# Side-chain changes in a minibinder against a UspA domain-containing protein

The starting design was a 74-residue minibinder with three helices and a C-terminal strand, which lay alongside a strand of its target, a UspA domain-containing protein.

Target: MTIVVGYVSTKEGQAALQRALAEAKLRRTNLVVINSNRGGRDFDGDASARSESELERIATDAAADGVDMEVRQLVRGNEPAEDLISVADETGADLIVIGLRRRTPVGKLILGSNAQRILLDAPCAVLAVKA

Starting design: DPEILSPEERKKLEKIFLKVIEEVLDKEEGGSPGELSIEIFKELLKEALEAGLSEEAFFIFYREKVGKIIFEVN

The predicted pose of the binder on its target:
């Protein structure tokens, strides 16, 4: 069975990834990470390279902990929700994990369009992590 | 084959669902997943009935969508 998680280099994205790793360990399943740091519309080569290096380190640590972690990059031009839903369908995933963002400074939570799409269209259970 | 919602009913329920999820998750204090699920259920039903939707339409949508969602507050 497979867990799919959407990852961005934010507090929320890191919380989602850590929760997804914990779930994969408990369920003894593999984990597919969709690296969304490019934002689809905004590309930063240095930020992308740093996120890839960070995820490689995390994957090495996960493997030592018995979790098979595969990292996939966001397809240029696609929105993160499209990639997560597509991968969840392809792999027959049991769970999609997403991080929820809070609006600052007042701390009000808002659902972005990708989170909305995933909550409506996911082919499986969705674990929403509020950081 | 789930029981059939009209496209109009589904669209209304989807809007209500997203509104309720955002409102419930915006609260400062987190609850257990079970407590969050109960609160979401109550608010969804209330909003659906106020929008003129039948309990039947609500339960079709709820079973299809909300039973899959697990919420966690950190």
């Amino acid at each position: 069975m497979t867990i799919v998680v959407g990852y961005v280099s934010t507090k929320e994205g890191q919380a989602a990834l850590q929760r997804a790793l914990a779930e994969a360990k408990l369920r003894r399943t593999n984990l597919v990470v969709i690296n969304s740091n490019r934002g689809g519309r905004d590309f930063d080569g240095d930020a992308s390279a740093r996120s890839e290096s960070e995820l490689e380190r995390i994957a090495t640590d996960a493997a030592a902990d018995g979790v098979d972690m595969e990292v996939r990059q966001l397809v240029r031009g696609n929105e993160p929700a499209e990639d997560l839903i597509s991968v969840a369908d392809e792999t027959g995933a049991d769970l999609i994990v997403i991080g929820l963002r809070r609006r600052t400074p007042v701390g009000k939570l808002i659902l972005g369009s990708n989170a909305q799409r995933i909550l409506l269209d996911a082919p499986c259970a969705v674990l929403a992590v509020k950081a | 084959d789930p029981e059939i919602l009209s496209p109009e009913e589904r669209k209304k329920l989807e809007k209500i669902f997203l509104k309720v999820i955002e409102e419930v998750l915006d609260k400062e204090e987190g609850g257990s997943p079970g407590e969050l699920s109960i609160e979401i259920f109550k608010e969804l039903l209330k909003e659906a009935l106020e929008a003129g939707l039948s309990e039947e339409a609500f339960f079709i949508f709820y079973r299809e969508k909300v039973g899959k969602i697990i919420f966690e507050v950190n």

Binder K68, I70, E72 and N74 formed backbone hydrogen bonds along target V126, A128 and K130, and E72 made a salt bridge with target R19. The binder's first helix covered target L109, L111, L119 and L120, while K65 in its third helix reached the backbone of target L120. All structures and binding outcomes here were computed, not measured.

## Variant 1

E14->K/L25->K/K68->F was predicted to bind far more weakly than the starting design, and no reliable binding mode emerged. Binder E14 and L25 had touched target L120 and L109, respectively. A charge replacing the greasy L25 may have hurt, but its effect was not isolated.

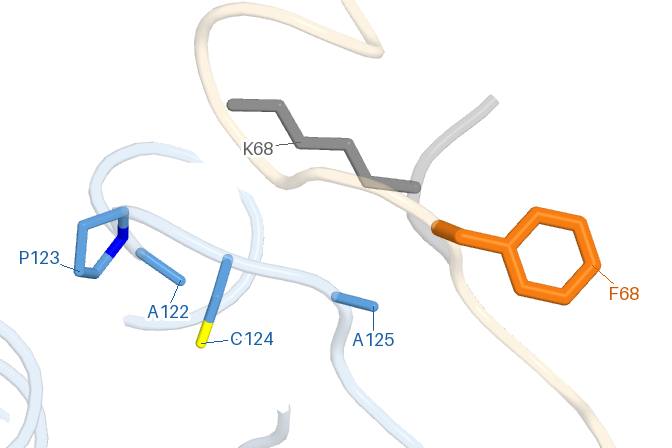
K68->F near target A122, P123, C124 and A125, with the old side chain gray, the new one orange and target residues blue. Dashes in these pictures mark polar contacts in a single prediction; the text counts only contacts that most of the models share.

## Variant 2

With L18->I/E72->V, predicted binding stayed about level, and the starting design was retained. Binder I18 kept target Q116 and L120 and added L111. Binder V72 gave up the salt bridge but lay against target R19 and L127, suggesting that nonpolar contact could compensate.

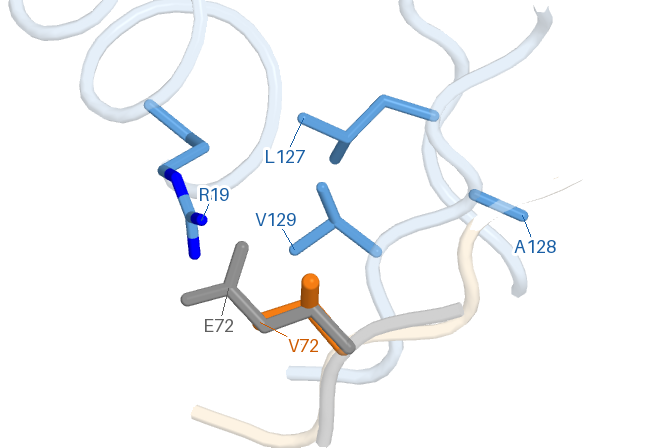
E72->V beside target R19, L127, A128 and V129.

## Variant 3

For L18->G/I69->T/I70->E, the prediction was greatly reduced binding, without a dependable placement. The original side chains had met target Q116, L119, L120 and L127, so probably too much hydrophobic surface was removed at once.

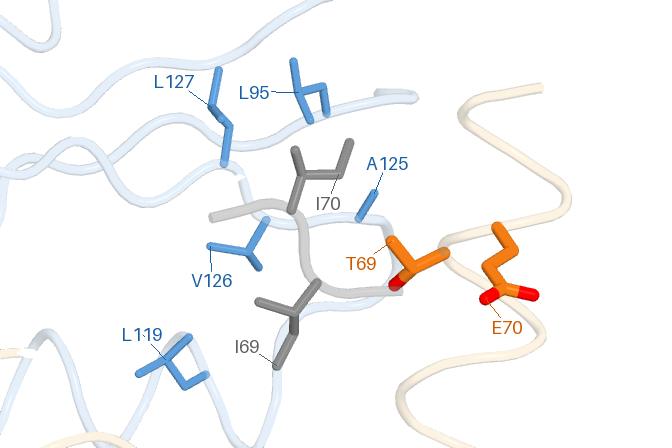
I70->E and I69->T, overlaid on the earlier design's pose, near target L119, V126 and L127.

## Variant 4

F17->N/E72->A bound far more weakly than the starting design in the model. Binder F17 had covered target L119 and L120, whereas N17 only grazed L120. Binder A72 lost target R19 and the backbone bond to target K130, so both helix and strand lost contacts.

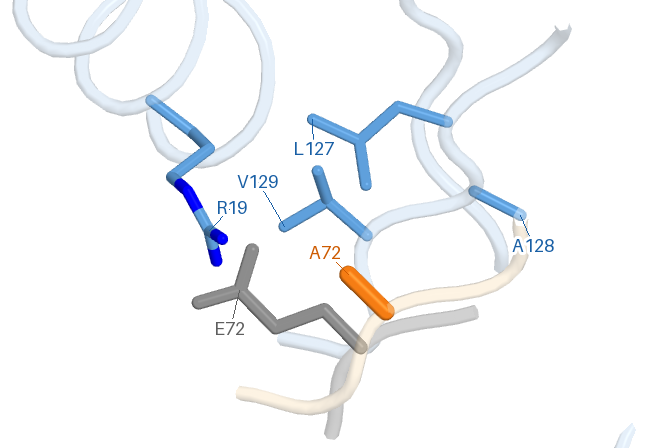
E72->A beside target R19, L127, A128 and V129.

## Variant 5

With L49->M/I70->T, predicted binding rose, making this the best design so far. Binder position 49, in the second helix, had no stable target contact before or after, and T70 preserved the strand pairing and contact with target L127. Binder F71 gained target L119 and E72 gained target L127. The strand may have seated better, though neither change can be credited alone.

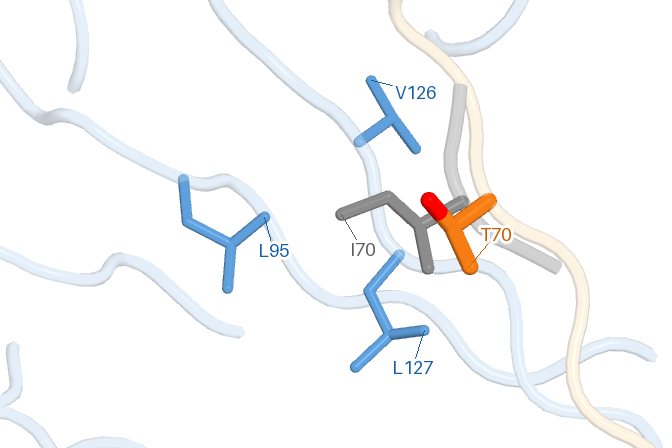
I70->T beside target L95, V126 and L127.

## Variant 6

For D26->N/E72->V, the prediction was essentially unchanged binding, and neither change was kept. Binder D26 and E72 had formed salt bridges with target R102 and R19, respectively. Both disappeared, perhaps offset by new contacts from binder N26 to target L109 and from V72 to target V129.

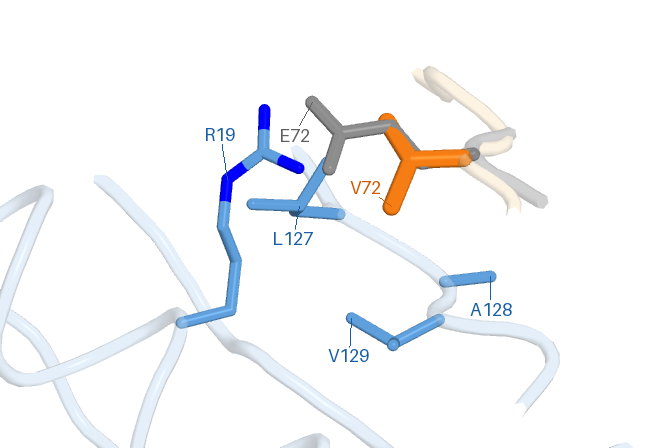
E72->V among target R19, L127, A128 and V129.

## Variant 7

S6->T/D26->N/E39->Q was predicted to bind more strongly than the best design so far, and was carried forward. Binder N26 lost target R102 and K108 but kept its hydrogen bond to the backbone of target L109. Binder positions 6 and 39 made no lasting target contact. Since N26 also appeared in variant 6, the contacts leave the gain unexplained.

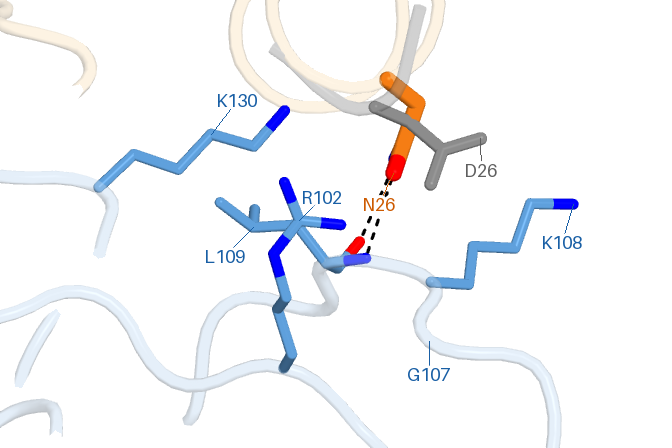
D26->N near target R102, K108 and L109.

## Variant 8

With I21->V/N26->M/K68->L, predicted binding fell. Binder V21 still touched target L111, but M26 and L68 could not supply the side-chain hydrogen bonds to the backbone of target L109 and A122, a plausible cost.

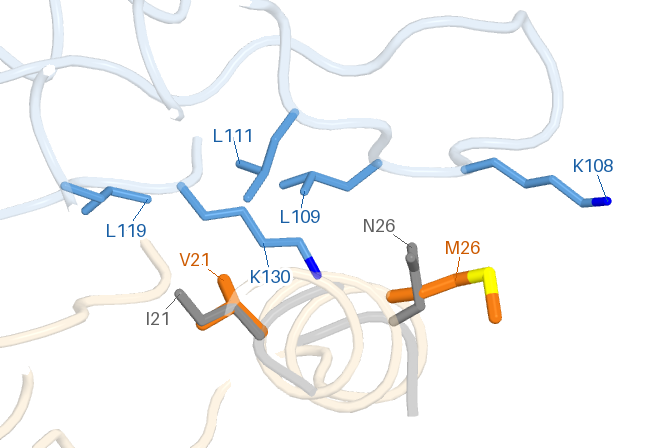
N26->M and I21->V near target K108, L109 and L111.

## Variant 9

For E22->V/K65->R/V73->N, the prediction was enhanced binding, and this became the best design so far. Binder R65 bonded to the backbone of target A122 as well as L120, as arginine's branched donor group allows, although binder K68 lost its own bond to A122. Binder N73 added a hydrogen bond to target K130, while V22 still touched target L111 without bonding to it. The new polar contacts may have outweighed those lost.

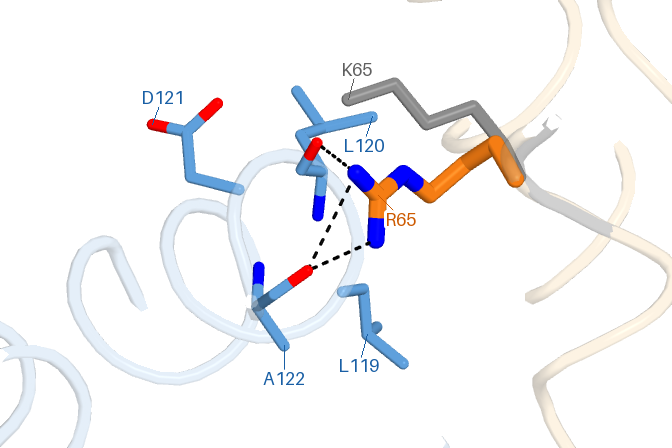
K65->R beside target L119, L120, D121 and A122.

## Variant 10

E14->A/R65->F/K68->G was computed to bind far more weakly than the best design so far. Binder A14 and F65 still touched target L120, but phenylalanine could not replace arginine's hydrogen bonds. Binder G68 stayed paired with target V126, though glycine may have loosened the approach to the strand.

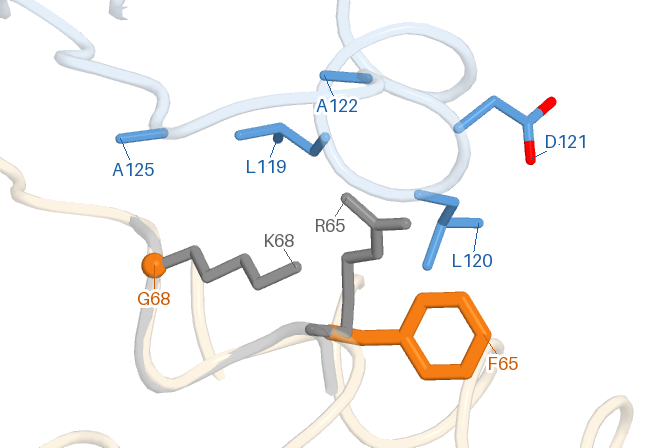
R65->F and K68->G near target L120, D121, A122 and A125.

## Variant 11

With N26->F/F71->L/N74->V, predicted binding dropped sharply. Binder F26 lost the hydrogen bond to target L109. The smaller L71 lost target L119 and only brushed L100 and A128, and binder V74 lost target A15. Any of these could have contributed.

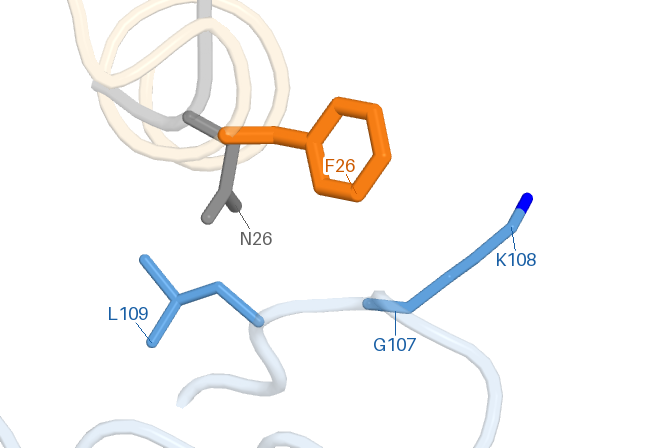
N26->F beside target G107, K108 and L109.

## Variant 12

For L25->W/T70->Y, the prediction was much weaker binding. Binder Y70 kept threonine's contacts, and W25 additionally reached target L100 and V129. However, binder F71 lost target L100 and N73 lost its bond to target K130, suggesting that added bulk disturbed the strand.

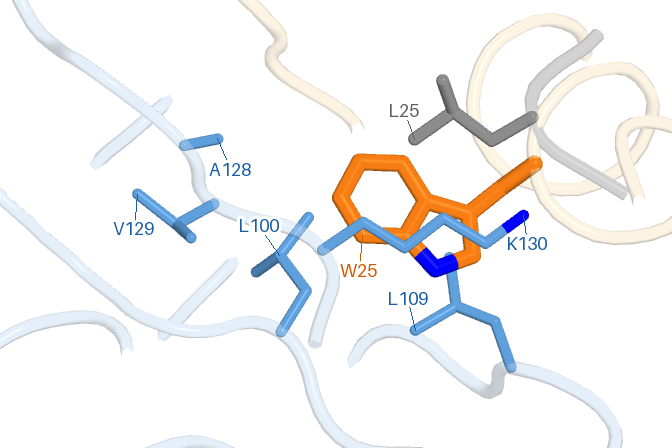
L25->W among target L100, L109, V129 and K130.

## Variant 13

L18->M/R65->G/E72->D bound more weakly than the best design so far in the model. Binder M18 kept leucine's contacts, but G65 no longer engaged the target. The shorter D72 retained the salt bridge with target R19 but no longer nestled against R19 or L127. Either loss might explain the decline.

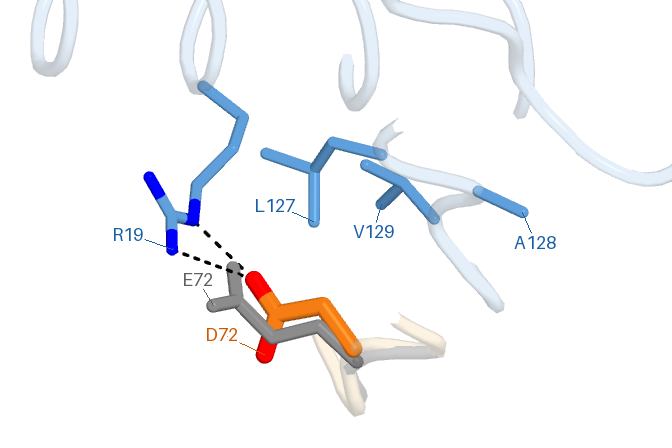
E72->D beside target R19, L127, A128 and V129.

## Variant 14

With L25->F/K68->F/E72->A, predicted binding fell steeply. Binder F68 and A72 kept their backbone pairing, but A72 lost target R19 and L127. Binder F25 lost its backbone bond to target K130 and reached target L100, which binder F71 vacated. Strand pairing alone seemed insufficient.

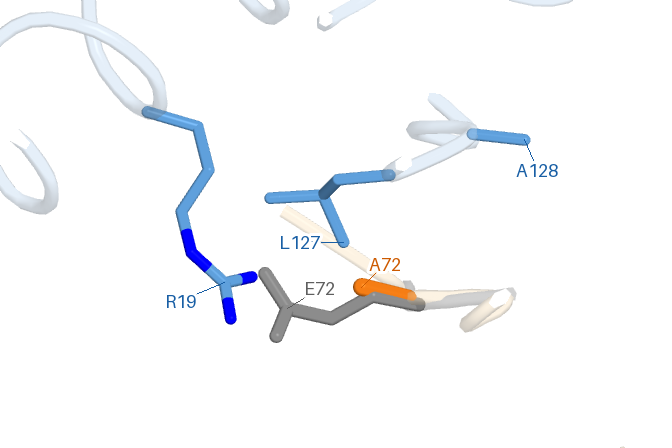
E72->A beside target R19, L127 and A128.

## Variant 15

For I21->Y/L25->F/E72->D, the prediction was greatly reduced binding. Binder Y21 met target L119 instead of L111, and both F25 and D72 lost backbone bonds to target K130. Binder R65 also lost target D121 and A122, so the larger rings may have shifted the fit.

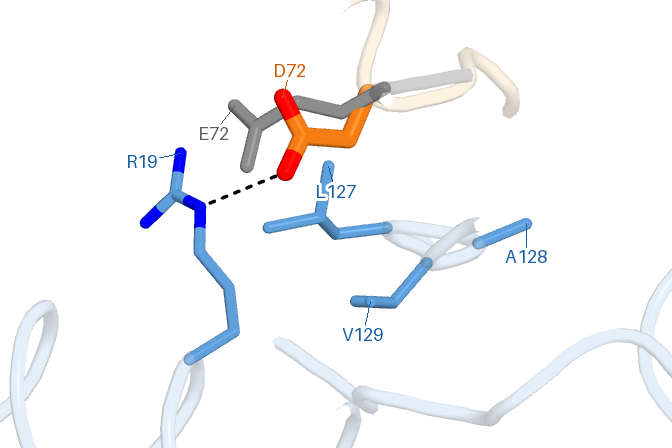
E72->D near target R19, L127, A128 and V129.

## Variant 16

I21->M/R65->M was predicted to bind far more weakly than the best design so far. Binder M21 kept target L111 and added L119, while M65 touched target L120 without arginine's hydrogen bonds. Binder I69 and F71 lost target V126 and L100, respectively, hinting at a disturbance that extended into the strand.

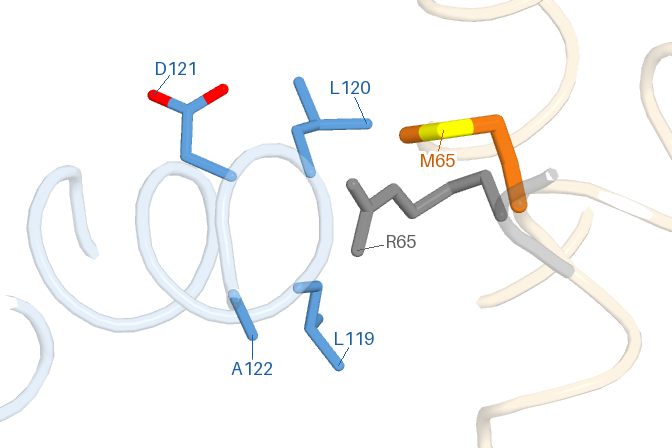
R65->M beside target L119, L120, D121 and A122.

## Variant 17

With L18->A/L25->E/E72->R, predicted binding dropped steeply, and the binder could not be placed reliably. The changes removed leucines that had covered target L120 and L109, and would have set a positive charge beside target R19, all plausibly unfavorable.

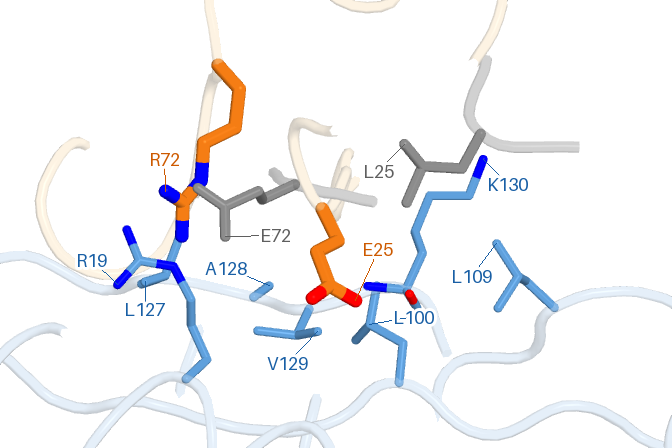
E72->R and L25->E, overlaid on the earlier design's pose, near target R19, L109, L127 and K130.

## Variant 18

For R65->W/K68->V/E72->F, the prediction was much weaker binding. Binder W65 touched target L119 and L120 without hydrogen bonding. Binder V68 and F72 lost their backbone pairing and merely skimmed target A125 and A128, suggesting that the strand had partly lifted away.

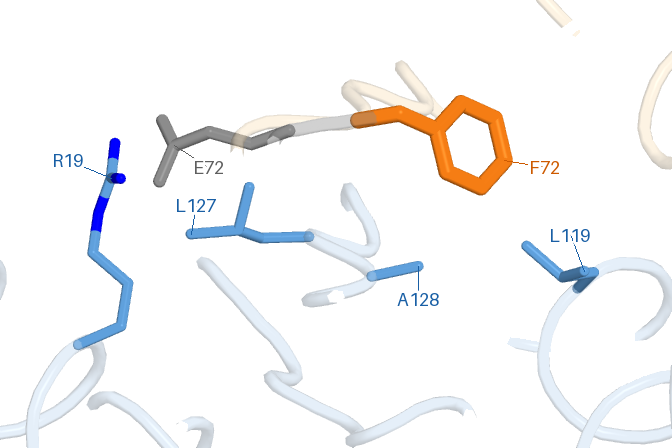
E72->F near target R19, L119, L127 and A128.

## What the predictions favor

The best design overall was variant 9, carrying S6->T/E22->V/D26->N/E39->Q/L49->M/K65->R/I70->T/V73->N. It was predicted to bind far more strongly than the starting design, with a confidently modelled interface.

Final design: DPEILTPEERKKLEKIFLKVIVEVLNKEEGGSPGELSIQIFKELLKEAMEAGLSEEAFFIFYRERVGKITFENN

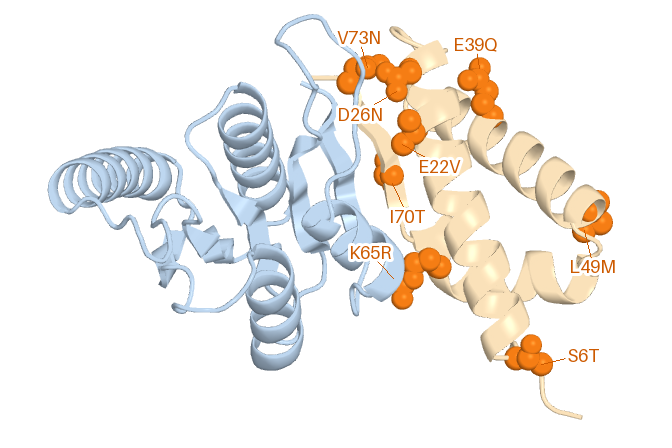
The final complex, with the target pale blue, the binder pale orange and side chains that differ from the start as orange spheres.

The predictions favored a binder strand paired with target V126, A128 and K130. Along it, the best design placed hydrophobic I69 and F71 against target L119, compact T70 against target L127 and polar N73 against target K130. Binder position 72 accepted glutamate or valine, so close contact with target R19 appeared to matter more than the salt bridge.

In the binder's helices, they favored aliphatic residues at 18, 21, 22 and 25 over target L109, L111 and L120, flanked by side chains that hydrogen-bond to target backbone: N26 to target L109, and R65 to target L120 and A122.

Disfavored variants carried aromatic or charged residues at binder position 25, replacements for I21 or F71, nonpolar residues at 26, 65 or 68, asparagine at 17, very small residues at 18, glutamate or tyrosine at 70, or alanine, aspartate, arginine or phenylalanine at 72. Because changes always came in groups, these preferences remain inferences.